Q: A phenylalanine on a strand of the target lies at the heart of this site. The target is a DUF6378 domain-containing protein from an unclassified Caudoviricetes virus: MKLIDLLVQELPKRGGWPENTGYCYRQQDGVTLFHFGSAPMAISGNEEIVFRGQYEAAIKAERSEKPVTQHPAHSFLEKGVQHMKDRAAQRDSEDGERSMKACVDAFNAMFGHKLTETQGWQFMVLLKMARSRNKFNPDDYEDGAAYTGLAGEAHSNEQN

The starting design is a 63-residue minibinder: MKKAIVYLYILLKNGELYALFEFKGEIGTIPPSELSLFENTEYSDDPEEVKKAVEEFKRKYLQ

In silico complex, binder last:
């Protein structure tokens, strides 16, 4: 394991990078020493050195600040709207919204069912909810929001 | 006068983190969060003092 990876894994459990120290290095016996100041004292060119700034950059890249929400609730709605607007900026032959009716009609013809286009979109919402159980992927929720909107649109048209 | 001199911090292979200090001429370790238990703490970055403290720590606690 690289020293930086060890530090990112273990230091958060120990209150973070030790106060007033600028760098650390791992000795041959596996003990890691954190020195005061920002400059190495007497370290061979072969030793793995990690500076405080490298740790801070790595911890920021690997995880958000714990008290700060990385994905606020409104971001999923905003991204869902953005996806729909991006599709509207393309040709109407862009698939999913126009293809759902064709897909549902074919399914009903093949299997003898009476699904509506609304129910087709609702099925996609359920698919995204089921996939979200495995691991967090923001696309599952962004798409779910968009499909819910498409289901509402289809339903409103069907009520005419 | 009783004061602790902190030389550096040590992360052990098991992931435990300690401050290496000297108090009344004896080398010791304490979790960094507990350093405030000393009334006075000083820091030393003298390379030779730090080296000797580390060598004594390893002799005393790791061997």
């Amino acid at each position: 394991m690289k020293l930086i990876d060890l530090l990112v894994q273990e230091l958060p459990k120990r209150g973070g990078w030790p106060e007033n120290t600028g760098y650390c290095y791992r000795q041959q016996d596996g003990v890691t020493l954190f020195h005061f100041g920002s400059a190495p004292m007497a370290i061979s060119g072969n030793e793995e050195i990690v500076f405080r700034g490298q740790y801070e950059a790595a911890i920021k890249a690997e995880r958000s600040e714990k008290p700060v929400t990385q994905h606020p609730a409104h971001s999923f709605l905003e991204k869902g709207v953005q996806h729909m607007k991006d599709r509207a900026a393309q040709r109407d032959s862009e698939d999913g919204e126009r293809s759902m009716k064709a897909c549902v009609d074919a399914f009903n013809a093949m299997f003898g069912h009476k699904l509506t286009e609304t129910q087709g979109w609702q099925f996609m919402v359920l698919l995204k909810m089921a996939r979200s159980r495995n691991k967090f992927n923001p696309d599952d929720y962004e798409d779910g929001a968009a499909y819910t909107g498409l289901a509402g649109e289809a339903h409103s048209n069907e009520q005419n | 006068m009783k004061k602790a001199i902190v030389y550096l911090y040590i992360l052990l292979k098991n992931g435990e983190l300690y401050a290496l200090f000297e108090f009344k001429g004896e080398i010791g370790t304490i979790p960094p969060s507990e350093l405030s238990l000393f009334e006075n703490t000083e820091y030393s970055d003298d390379p030779e003092e730090v080296k000797k403290a580390v060598e004594e720590f390893k002799r005393k606690y790791l061997q």

How do they fit together?

A: Every structure and outcome here is computed, with effects judged by a predicted interface score and no lab measurement. That phenylalanine is the target's F34. The binder's first strand runs alongside it, with backbone hydrogen bonds from Y9 to F34 and from L11 to the target's T32. The binder's Y9 and L17 both rest against F34, while its second helix reaches the target's Q27 and D29.

Q: What does V6L/L17N do in the first round?

A: It is predicted to impair binding severely, leaving no reliable pose. The binder's V6, on strand 1, lies against the target's F36, and L17, on strand 2, covers the target's R14, P18 and F34. Asparagine is probably too polar for that patch, though the larger residue at 6 may contribute.

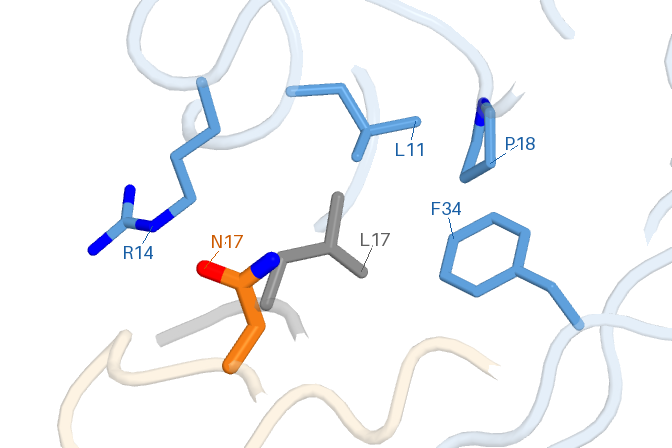
L17N beside the target's L11, R14, P18 and F34, with the old side chain gray, the new one orange and target residues blue. The close-ups each come from a single predicted structure, whose polar contacts are dashed; the text goes by what most predictions agree on, which may be fewer bonds.

Q: And Y9L/N14D?

A: This pair is far inferior by the score, with no dependable placement. The binder's Y9 spans the target's P18, T21, F34 and F36, a surface leucine may be too small to cover. N14, in a loop, only grazes the target's R14, and its share of the loss is unknown.

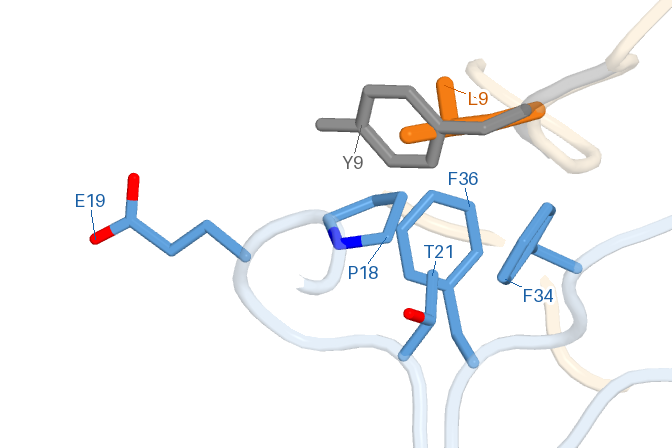
Y9L with the target's P18, T21, F34 and F36.

Q: How does L8A/Y9R fare?

A: It is expected to hurt badly, and the complex becomes uncertain. Alanine would shorten the binder's reach from position 8 to the target's L33, while arginine puts a charge where Y9 meets mostly nonpolar groups. Either could be responsible.

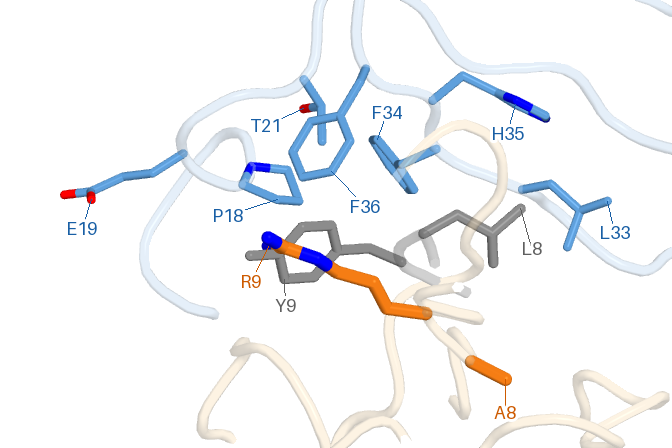
Y9R and L8A near the target's P18, T21, L33, F34 and F36.

Q: What about Y9E/K13L?

A: The change is predicted to be very damaging, with no trustworthy pose. The binder's loop residue K13 rests on the target's G30, but Y9 is the common thread. Nonpolar, positive and negative replacements all fare poorly, which suggests the ring matters, although none comes alone.

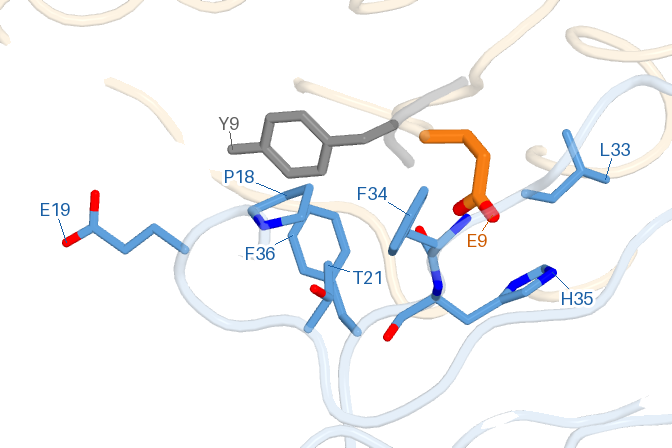
Y9E, laid onto the earlier pose, with the target's P18, T21, F34 and F36.

Q: What happens with V50F/K58W, in the binder's second helix?

A: Predicted binding falls sharply, and no convincing arrangement emerges. V50 only brushes the target's H35, whereas K58 hydrogen-bonds to the target's Q27 and forms a salt bridge with D29. Tryptophan cannot keep that charge pair, and two bulky rings may also crowd the helix.

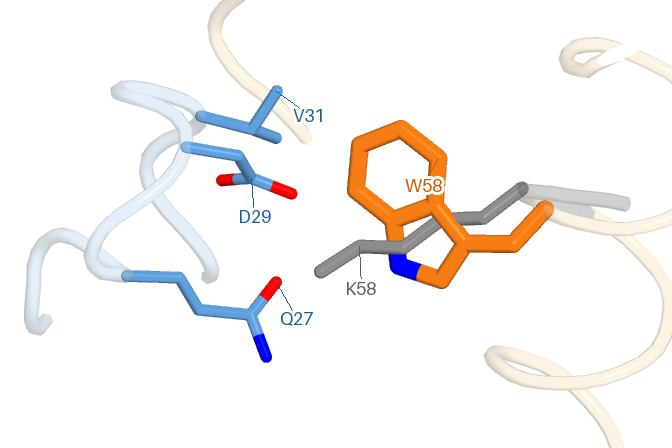
K58W with the target's Q27, D29 and V31.

Q: And L8K/L11M, on strand 1?

A: This is predicted to improve binding and becomes the running best. The binder's K8 keeps leucine's contact with the target's L33 and adds a hydrogen bond to H35. M11 retains the backbone bond to T32, and its longer, flexible side chain now nestles against the target's L6, L7 and T32. Elsewhere, the binder's E16 gains a salt bridge to the target's R14, and K58 meets V31. Both changes plausibly help, and both carry forward.

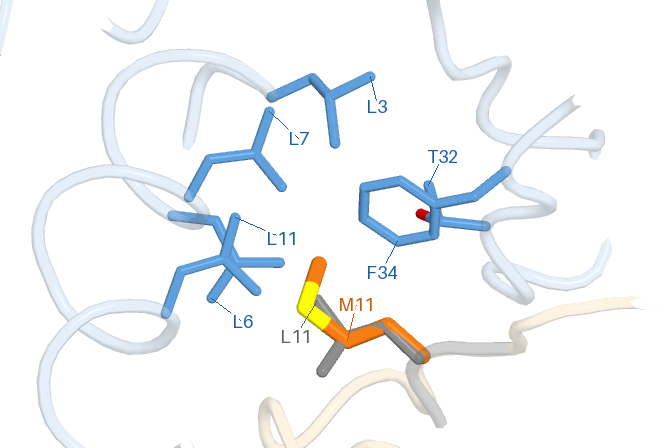
L11M among the target's L6, L7, L11, T32 and F34.

Q: What comes of Y43H/L62I?

A: It is predicted to be tolerated, scoring about the same, so the running best stands. On the binder's strand 4, histidine keeps tyrosine's contact with the target's F36 but loses a hydrogen bond to N20. Near the binder's tail, I62 settles against the target's V31, which L62 only skims. The differences may cancel, or both may be minor.

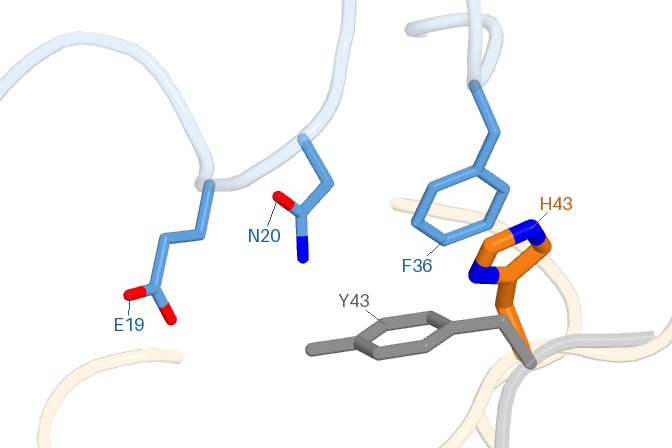
Y43H with the target's E19, N20 and F36.

Q: How about T29V/L37I/Y43F/K58Y?

A: The set is superior by the score, and all four enter the running best. The binder's F43 gives up the N20 hydrogen bond but lies against the target's E19 as well as F36. Y58 trades the salt bridge for hydrogen bonds to both Q27 and D29, with its ring against D29, so a positive charge seems dispensable there. Binder positions 29 and 37 have no steady target contact before or after. M11 shifts its side-chain contact from T32 to the target's L11, while the binder's K13 and V54 lose touch with G30 and L33. No single change can claim the gain.

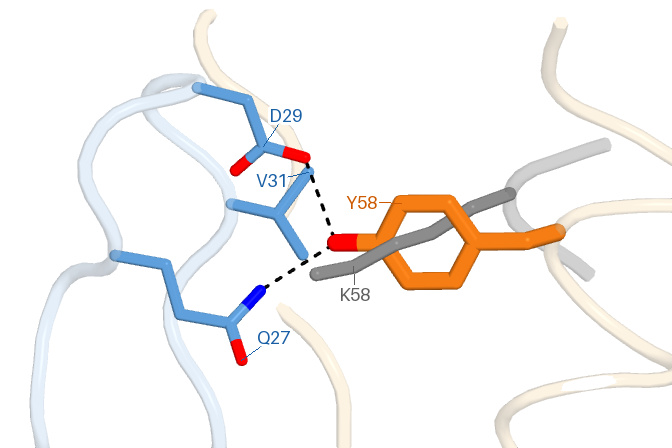
K58Y with the target's Q27, D29 and V31.

Q: What does M11H/L17H/L62F give?

A: A large loss in predicted binding, with no credible pose. The binder's M11 sits among three target leucines and L17 against P18 and F34, so polar histidines probably suit both places poorly. L62 has just a glancing contact with V31.

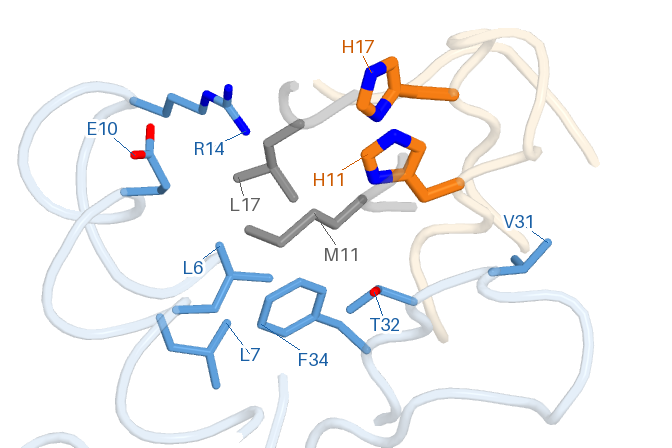
M11H and L17H with the target's L6, L7, R14, T32 and F34.

Q: And M11K/N14F/Y58W?

A: It is expected to hurt greatly, and the binder's position becomes unreliable. Lysine resembles methionine in shape but would bring a charge into the target's leucine cluster. The binder also loses Y58's hydroxyl, a likely partner for Q27 and D29, and gains a ring at 14, which previously just brushes the target's E10 and R14.

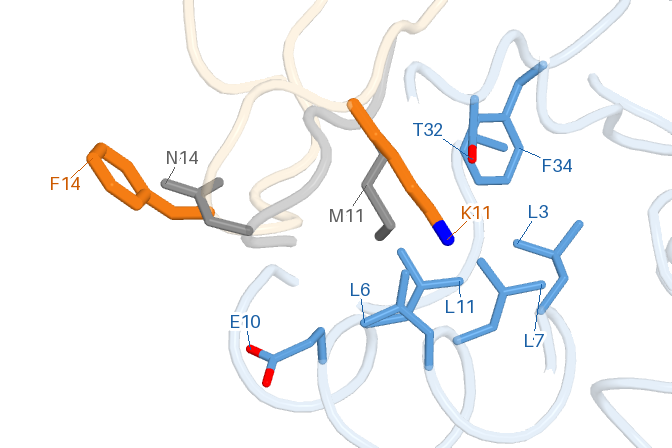
M11K and N14F, laid onto the earlier pose, near the target's L6, L7, E10 and L11.

Q: How does N14R/L17K/F43K turn out?

A: It is far inferior by the score and yields no clear pose. Binder positions 14 and 17 would both place positive charge near the target's R14, possibly repelling it. The lysines also replace nonpolar cover over the target's P18, F34 and F36.

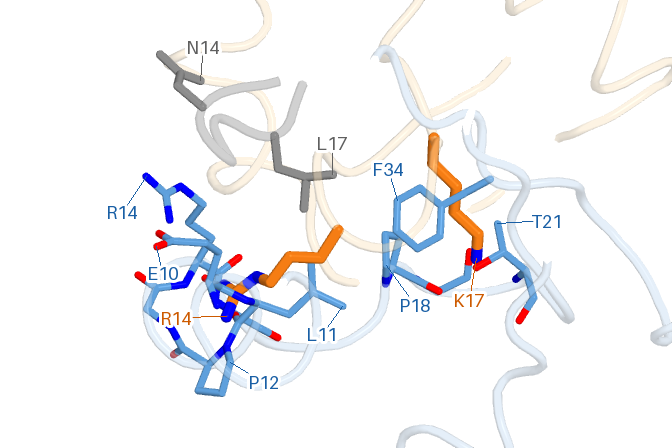
L17K and N14R, laid onto the earlier pose, with the target's E10, R14, P18 and F34.

Q: What about V6W/M11L/L12D/G15Y?

A: This combination is predicted to be highly damaging, with no settled complex. The binder's G15 makes a backbone hydrogen bond to the target's R14, and tyrosine may not fit where glycine does. Leucine may reach the target's helix less well than M11. V6 and L12 only graze F36 and G30, but added bulk or charge could disturb the binder's strand. The causes cannot be separated.

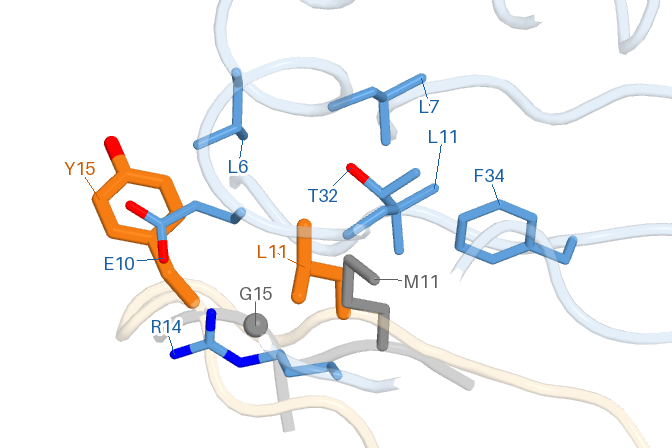
M11L and G15Y with the target's L6, L7, L11, R14 and F34.

Q: And K8A/M11L/Y58K?

A: It is predicted to impair binding heavily. The binder's A8 loses both L33 and the H35 hydrogen bond. Leucine at 11 keeps the T32 backbone bond but reaches only L6 of the target's three leucines, and the binder's E16 parts from R14. K58 recovers its bonds to Q27 and D29, and new contacts appear at the target's G30, H35 and F36, apparently without compensating.

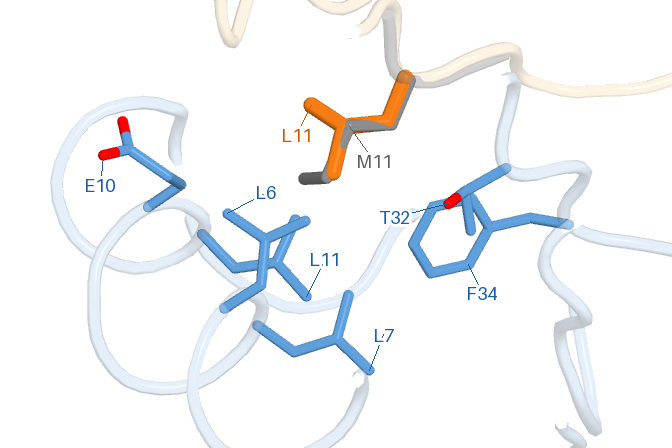
M11L with the target's L6, L7, L11 and T32.

Q: What does K8A/M11L/I27F/F43I do?

A: The result is plainly inferior by the score. Again the binder's A8 loses L33 and the H35 bond, and leucine at 11 now holds only its backbone bond. I43 keeps the target's F36 but not E19, and position 27 stays off the interface. The E16 salt bridge and L17's contact with F34 disappear, despite gains at G30 and F36. Two losses sharing K8A/M11L suggest that at least one of those long side chains matters.

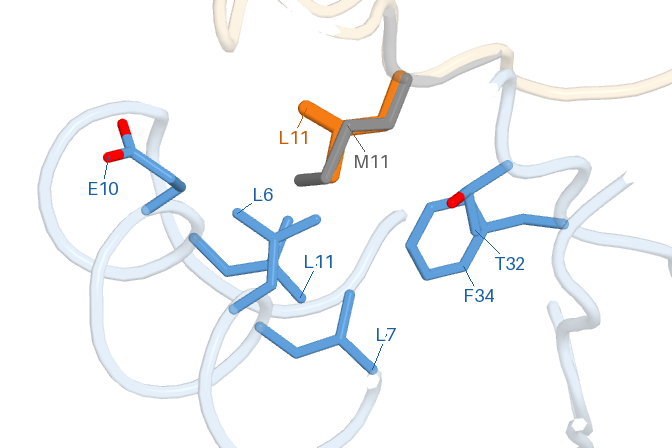
M11L beside the target's L6, L7, L11 and F34.

Q: How does M1G/S44N/L62P fare?

A: It is predicted to be advantageous, and all three join the running best. The changed residues' contacts do not explain why: binder position 1 makes no steady contact, 44 still only skims the target's F36, and proline gives up a faint touch on V31. However, the binder's K13, D45 and Q63 now lie against G30, F36 and V31 respectively, perhaps through small backbone adjustments.

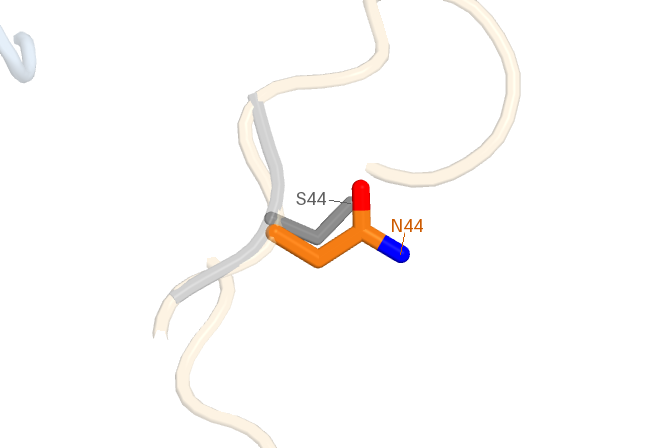
S44N, with no target residue close enough to be drawn.

Q: And K8N/K13H/F43Y?

A: This is expected to hurt. The binder's N8 hydrogen-bonds to the backbone of the target's F34 but loses L33 and H35, probably because it is shorter than lysine. H13 has only a slight hold on G30, and Y43 keeps F36 without E19. A firmer contact between the binder's V6 and F36 does not appear to offset these losses.

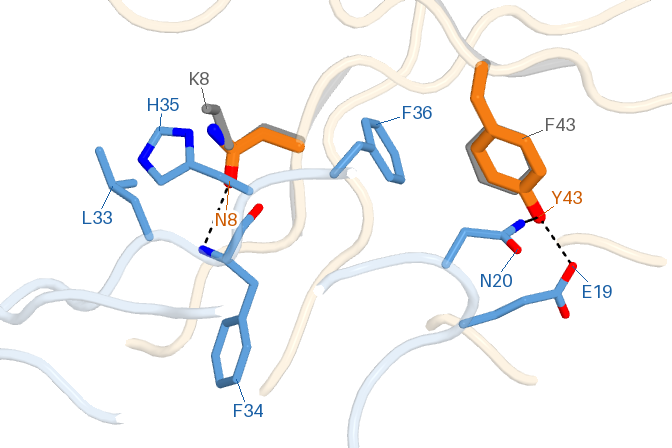
K8N and F43Y with the target's E19, L33, F34, H35 and F36.

Q: What about Y7L/M11S/D45E?

A: Predicted binding suffers greatly, and no pose is well supported. Serine at binder position 11 is small and polar, so it would likely leave the target's leucines uncovered. Y7 grazes the target's F36 and D45 rests against it, so those changes could contribute too.

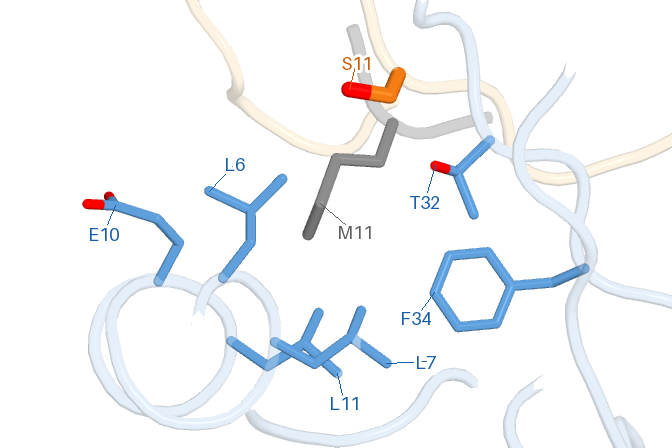
M11S, laid onto the earlier pose, with the target's L6, L7, L11 and T32.

Q: Which design is best overall?

A: The one combining L8K/L11M, T29V/L37I/Y43F/K58Y and M1G/S44N/L62P. It is far superior to the start by the score, and its interface is predicted with confidence: GKKAIVYKYIMLKNGELYALFEFKGEIGVIPPSELSIFENTEFNDDPEEVKKAVEEFYRKYPQ

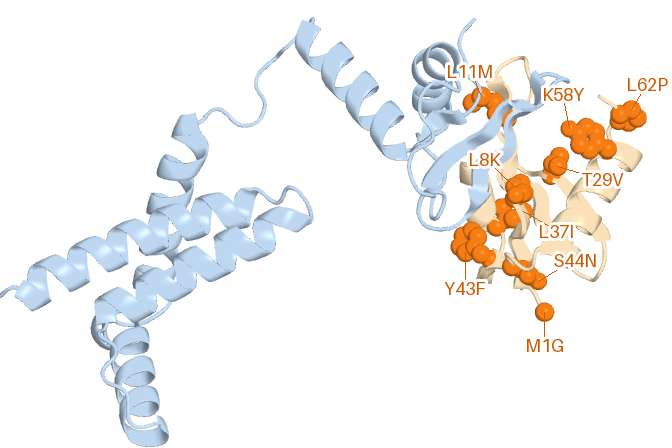
The whole final complex, with the target pale blue, the binder pale orange and side chains that differ from the start as orange spheres.

Q: So what does this target want from a binder?

A: The predictions favor a strand paired with the target's T32 and F34, flanked by nonpolar cover. On the binder, that means tyrosine at 9 across P18, T21, F34 and F36, isoleucine at 10 against L33, methionine at 11 reaching the target's L6, L7 and L11, and leucine at 17 over P18 and F34. Glycine at 15 preserves a backbone bond to R14.

Around that core, they favor a long side chain with a polar tip at 8, as lysine offers to L33 and H35, a ring such as phenylalanine at 43 against F36, and tyrosine at 58 bonding to Q27 and D29.

Because the changes all come in groups, these preferences are inferences. The predictions argue against replacing the ring at 9, putting polar or charged residues at 11 or 17, shortening 8 and 11, and placing tryptophan at 58.